User: The target is the small ribosomal subunit protein eS6 from unclassified Halobacteriales. Where does a 63-residue minibinder sit on it?

Target sequence: MAEFTVAVSDPEDGTTYQVDVSDQDANRFIGREIGEEVDGNAVGLEGYTLEITGGSDDAGRPMREDVRGADLQSVLLEGGTGFNPNRDGEGKRVTVRGREVGDATRQINAVVADRGDTPVADLLGDEA

Starting binder: GPSVEERIDYIDYMLEYTNMGDSEKESAVKNQVEIQLEQLNEEEQIEFLEKLIKLLKEYLKRR

Modelled complex:
């Protein structure tokens, strides 16, 4: 049984919407990878196309685009603003999930790639 | 399951090692926090939140 949250970002207004998907709608994401497009109907956005930009698994492990498949990998991260080594070349190992959406996926991050005729806010805009 | 430190590393990864835009990162971190707090007991939650505050302060200083 596939069930997860899709965080849909609309770059036009800078708003992100949370859409829970399950069963047939969730199955439209299974097997897709970061960088691939999905029909917006899966999240209630008729006429839209979404691009998968990231995600995480059921323990919060982030998906990484350059890791094939849907399995866990330990990667060595070097440099960057969130990693502050005391010396050059010092790295940190982080467990990541591969780029493919699978049964362990809990969250998908997606962005509007092609827009439909109806504004996102009109289709998803219950921000209670 | 993962340690509190490892869970903080997941959030650090989403902030620093992804190509997501600012709105996407904000939402991703919010959802990550929900996932982590669901899985941690009260003592672990306190440790997690303390470390998360430190991480976010460092992130904001560099941005």

Reply: The binder's first two helices lie across a surface of target strands and loops, including the strand around Thr16, the loop from Asp58 to Arg64 and the strand around Gln107. All the structures and outcomes here are computed predictions, not measurements.

User: Round one gives the binder phenylalanine in place of Arg7, leucine in place of Glu16 and arginine in place of Glu38. What happens?

Reply: It ranks worse than the start, which remains the reference, the design to beat. Leu16 rests on target Gly80 but loses the glutamate's hydrogen bond to the Gly82 backbone. Arg38 gives up a salt bridge with target Arg106, while position 7 only grazes the target either way. The lost polar contacts may explain the drop, though no single mutation can be blamed.

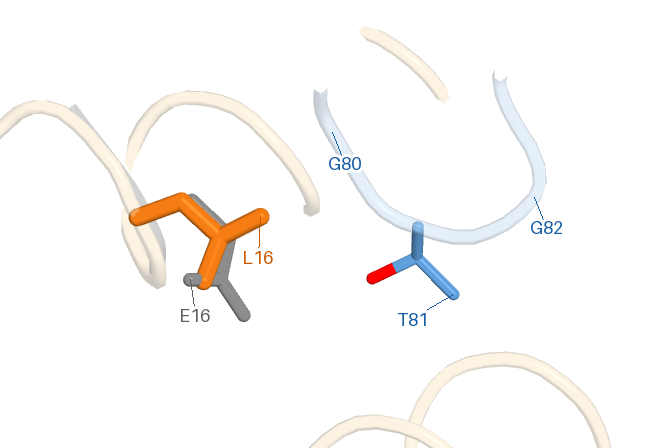
Leucine (orange) in place of binder Glu16 (gray), with target Gly80, Thr81 and Gly82 (blue). In every panel, a dashed line is a polar contact in that particular model; only those that persist from model to model count as bonds in the text.

User: What about tyrosine in place of Glu16 and alanine in place of Ser27?

Reply: This pair ranks better and becomes the reference. Tyr16 stays against target Gly82, though without the hydrogen bond. Ala27 still sits on target Thr16 and now bonds to Gln18 through its backbone. Alanine suits a helix and a close fit, which may help, but the two contributions cannot be separated.

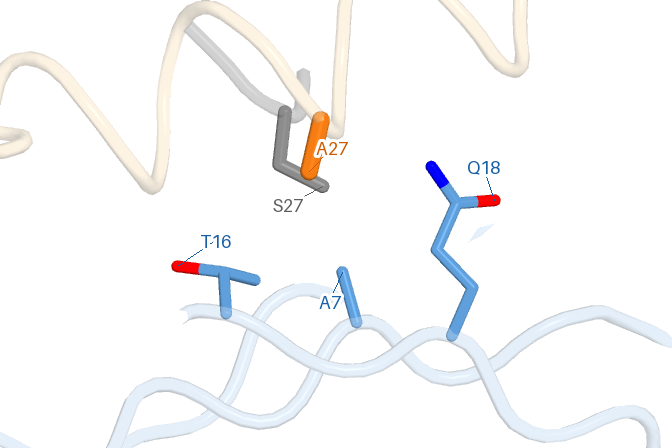
Alanine in place of binder Ser27, with target Ala7, Thr16 and Gln18.

User: And lysine in place of Tyr10, with arginine in place of Glu24?

Reply: The variant ranks far worse and is dropped. It cannot be placed reliably on the target, so its contacts are unknown. In the reference, Tyr10 covers target Ala59 to Pro62 and Val94, and Glu24 hydrogen-bonds to target Thr53. Positive charge near target Arg61, or crowding at binder position 24, could be responsible.

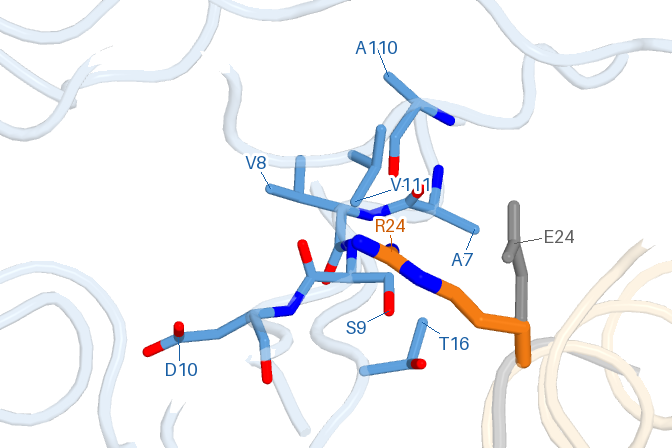
Arginine in place of binder Glu24, overlaid on the reference pose, with target Ala7, Ser9, Thr16 and Ala110.

User: How does serine in place of Tyr10 do, with aspartate in place of Asn31?

Reply: It ranks far worse, so the reference stands. Of the tyrosine's broad patch on the target, Ser10 keeps only Gly60. Asp31 gains hydrogen bonds to target Gln18 and Gln107, but binder Ser23 loses its bond to the target's Thr16 backbone. The losses plausibly outweigh the gains.

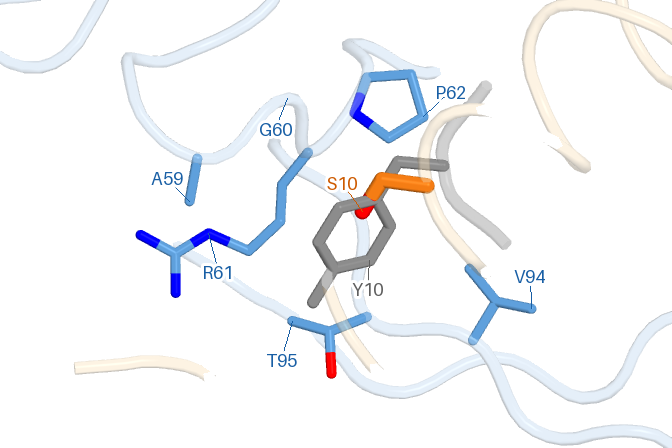
Serine in place of binder Tyr10, with target Ala59 to Pro62, Val94 and Thr95.

User: What does tryptophan in place of Tyr10 give, alongside phenylalanine in place of Leu55?

Reply: The ranking is about level, and neither is kept. Trp10 lies on target Gly60, Arg61 and Pro62 and bonds to the Thr95 backbone, while Phe55 meets target Phe83 as leucine does. Binder Ser23 loses its hydrogen bonds, perhaps cancelling any benefit.

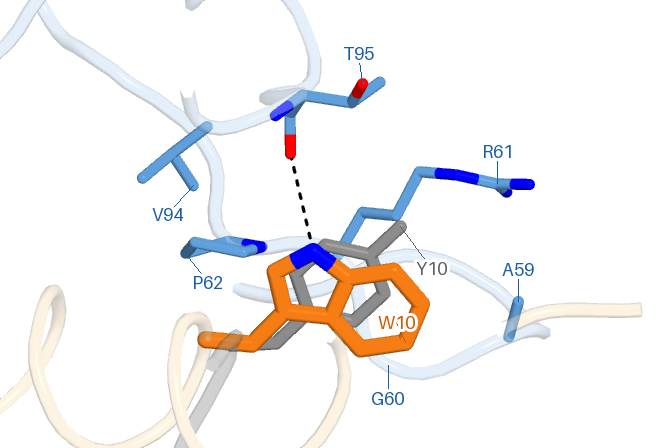
Tryptophan in place of binder Tyr10, with target Ala59 to Pro62, Val94 and Thr95.

User: The next round has glutamine in place of Glu24, isoleucine in place of Gln32 and methionine in place of Ile35. How does it fare?

Reply: It ranks better, and all three carry forward. Gln24 keeps target Ser9 and Thr53 as partners and adds a hydrogen bond to the Ala110 backbone; its amide can donate a bond where a carboxylate cannot. Ile32 sheds the glutamine's hydrogen bonds but stays on target Gly60. The longer Met35 reaches target Asp58 as well as Arg106. Any of these could contribute.

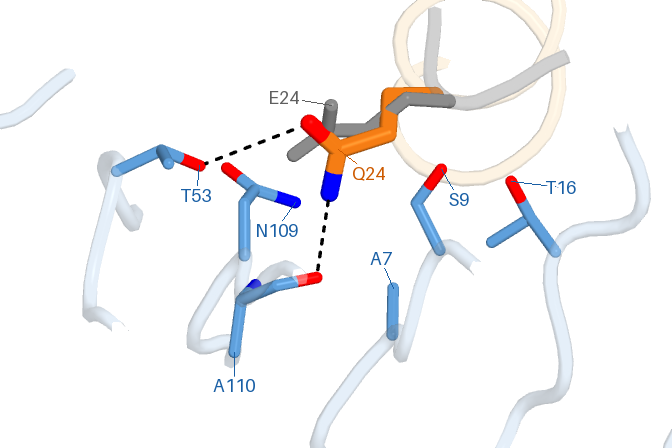
Glutamine in place of binder Glu24, with target Ser9, Thr53 and Ala110.

User: What of phenylalanine in place of Gln39 and lysine in place of Arg62?

Reply: They rank about the same as the reference, which stays. Phe39 trades a hydrogen bond to the target's Asp58 backbone for packing against that residue, possibly an even exchange. Arg62 has no lasting contact, whereas Lys62 comes near the like charge of target Arg87.

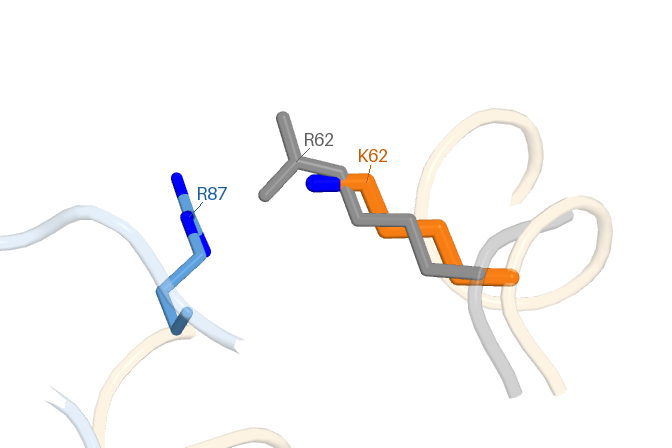
Lysine in place of binder Arg62, with target Arg87.

User: Suppose the binder has isoleucine in place of Tyr10 and tyrosine in place of Asn19?

Reply: That ranks far worse and is set aside. No dependable arrangement of the complex emerges. In the reference, Tyr10 packs widely and hydrogen-bonds to target Arg61, while Asn19 has no stable partner. Branched isoleucine may fit that spot poorly, but the mutation in the binder's loop could also be at fault.

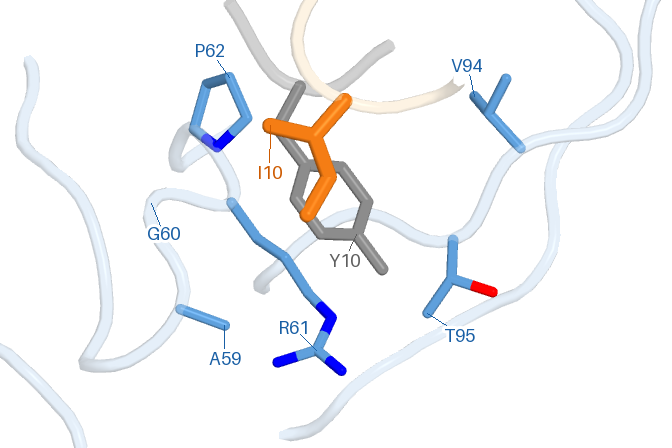
Isoleucine in place of binder Tyr10, with target Ala59 to Pro62, Val94 and Thr95.

User: How about glycine in place of Asp9 and methionine in place of Lys30?

Reply: The design ranks worse, leaving the reference unchanged. Gly9 removes a salt bridge with target Lys92, and Met30 loses only a faint touch on target Gln18. The missing charge pair seems the likelier cause, and glycine may also loosen the helix.

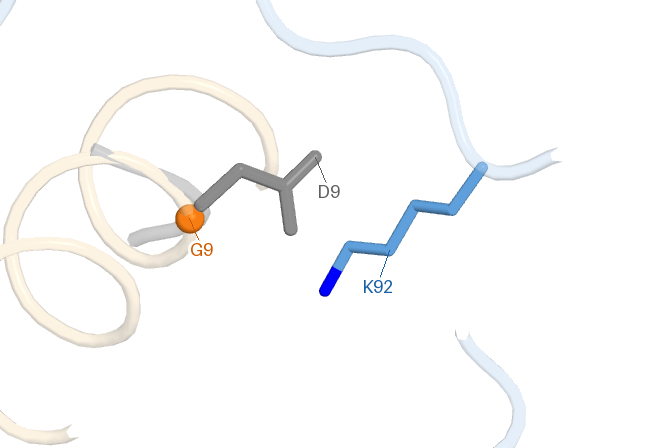
Glycine in place of binder Asp9, with target Lys92.

User: And lysine in place of Gln39, with asparagine in place of Arg62?

Reply: The ranking is essentially unchanged, so neither is adopted. Lys39 forms a salt bridge with target Asp58 instead of bonding to its backbone, and position 62 has no steady contact before or after. Water often weakens salt bridges, which may be why this one brings no evident gain.

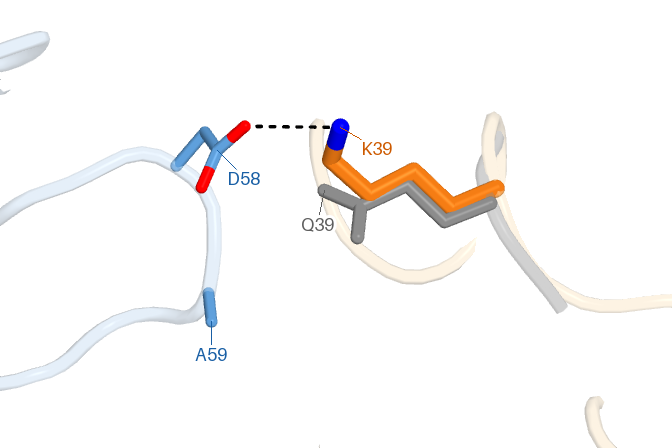
Lysine in place of binder Gln39, with target Asp58 and Ala59.

User: What follows from alanine in place of Ser23 and threonine in place of Gln24?

Reply: Together they rank far worse, and both are discarded. Ser23 hydrogen-bonds to target Gly14 and Thr16, and Gln24 to target Thr53 and Ala110, whereas their replacements merely brush the surface. Alanine has no hydroxyl and threonine has less reach than glutamine, so the pair probably dismantles a polar anchor.

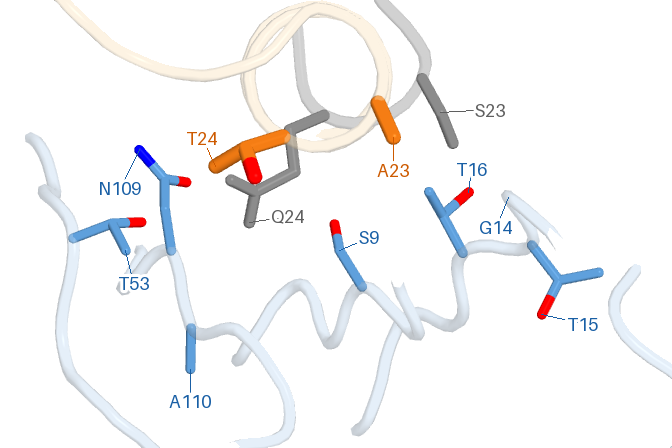
Alanine in place of binder Ser23 and threonine in place of Gln24, with target Ser9, Gly14, Thr16, Thr53 and Ala110.

User: Where does glutamate in place of Asp12 land, with valine in place of Ala28?

Reply: It ranks better, making this the new reference. Asp12 has no consistent partner, but Glu12, one carbon longer, forms a salt bridge with target Lys92. Val28 settles against target Gln107, which alanine hardly reaches. Extra reach at either position may account for the improvement.

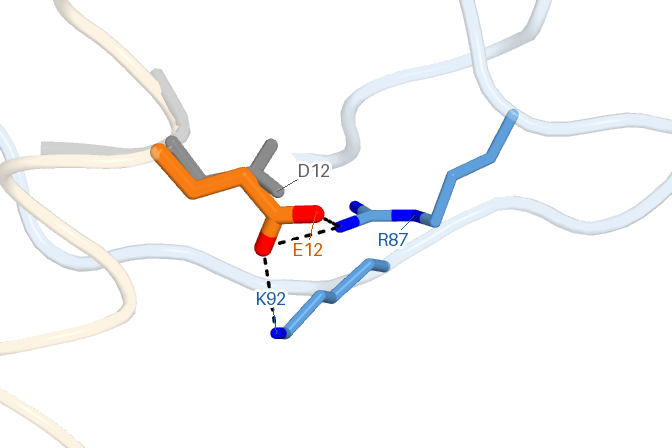
Glutamate in place of binder Asp12, with target Arg87 and Lys92.

User: What about tyrosine in place of Glu12, lysine in place of Ser23 and isoleucine in place of Ala27?

Reply: This trio ranks worse and is not retained. Tyr12 leaves target Lys92 to lie on Gly82 and Phe83. Lys23 leans on target Thr15 without the serine's hydrogen bonds, and Ile27 keeps target Thr16 but loses Gln18. The new packing apparently fails to repay the lost polar contacts.

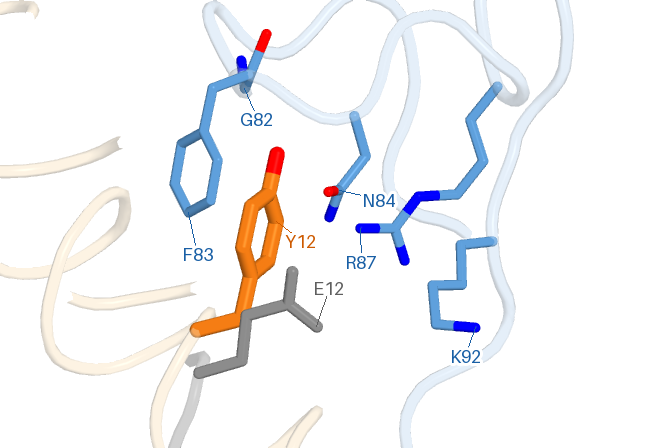
Tyrosine in place of binder Glu12, with target Gly82, Phe83 and Lys92.

User: How do glycine in place of Tyr10 and aspartate in place of Met14 fare?

Reply: They rank better, and both join the reference. Tyr10's broad packing and Met14's contact with target Gly60 give way to glancing touches, while binder Glu6 gains a hydrogen bond to target Thr95. These contacts do not really explain the result. It does show that an aromatic ring at position 10 is dispensable, at least in this design with Asp14.

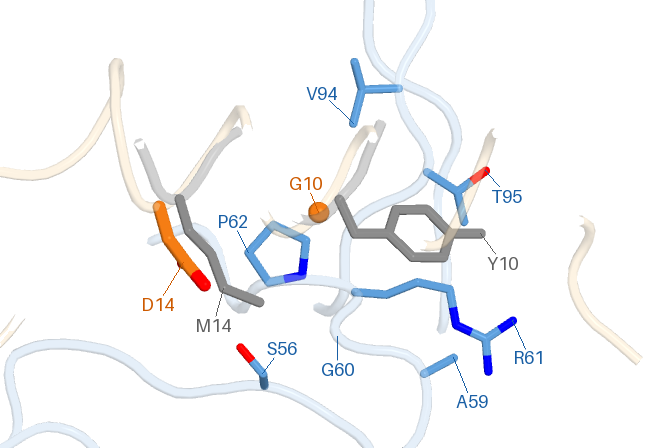
Glycine in place of binder Tyr10 and aspartate in place of Met14, with target Ser56, Gly60, Pro62 and Thr95.

User: And aspartate in place of Pro2, with isoleucine in place of Gln24?

Reply: The result ranks worse, so the reference holds. Asp2 only skims target Ala59, where proline packs. Ile24 touches several target residues but cannot make the glutamine's hydrogen bonds to the target's Ala7 and Ala110 backbones. That suggests packing alone is not enough here, although losing proline may matter too.

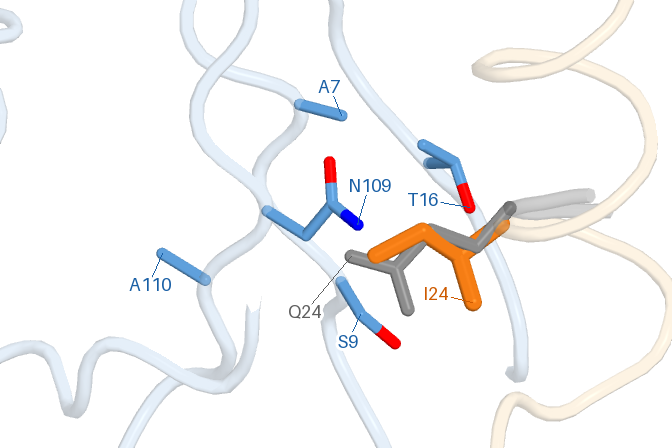
Isoleucine in place of binder Gln24, with target Ala7, Ser9, Thr16, Asn109 and Ala110.

User: What happens with histidine in place of Arg7 and leucine in place of Arg62?

Reply: That combination ranks far worse and is left behind. His7 turns a light touch on target Ala59 into packing and a backbone hydrogen bond, and position 62 remains marginal. The contacts do not account for the fall. Removing two arginines might disturb the binder's own fold or charge balance.

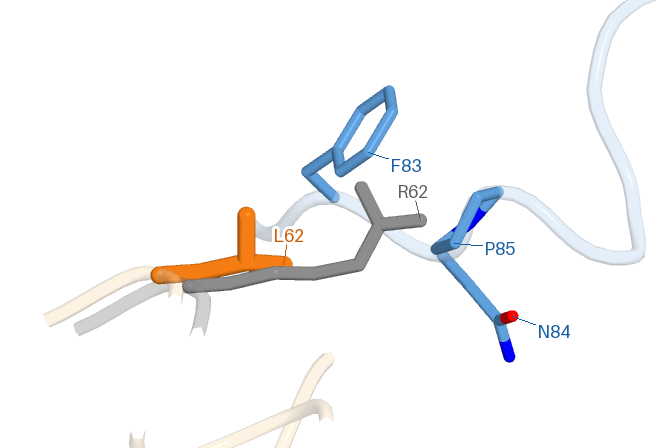
Leucine in place of binder Arg62, with target Phe83, Asn84 and Pro85.

User: Which design is best overall?

Reply: The reference from round fourteen, which ranks far better than the start and has a confidently predicted interface. It carries Gly10, Glu12, Asp14, Tyr16, Gln24, Ala27, Val28, Ile32 and Met35.

Its sequence: GPSVEERIDGIEYDLYYTNMGDSQKEAVVKNIVEMQLEQLNEEEQIEFLEKLIKLLKEYLKRR

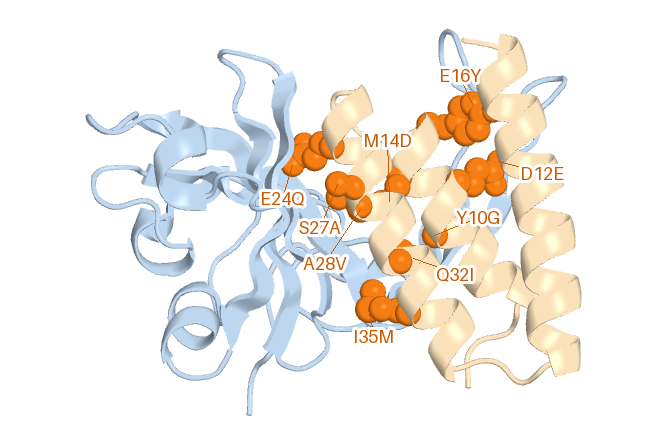
The whole final complex, with the target pale blue, the binder pale orange and side chains that differ from the start as orange spheres.

User: So what does this target want from a binder?

Reply: On the binder's second helix, the predictions favor hydrogen-bonding side chains that reach the target's backbone: Ser23 for target Gly14 and Thr16, and Gln24 for target Ala7 and Ala110. Further along they favor nonpolar packing, with small Ala27 on target Thr16 and Gln18, Val28 on target Gln107, Ile32 on target Gly60 and Met35 across target Asp58 and Arg106.

On the first helix, they favor acidic Asp9 and Glu12 facing target Lys92. Binder Tyr13 and Tyr17 both cover target Leu77, though neither is varied. Binder position 39 appears to tolerate quite different side chains, while position 10 seems to depend on its context.

Since every round combines mutations, lessons about single positions are inferences. Still, the predictions disfavor designs that strip the hydrogen bonds from binder positions 23 and 24, remove an acid facing target Lys92, or replace binder Arg7 and Arg62 together.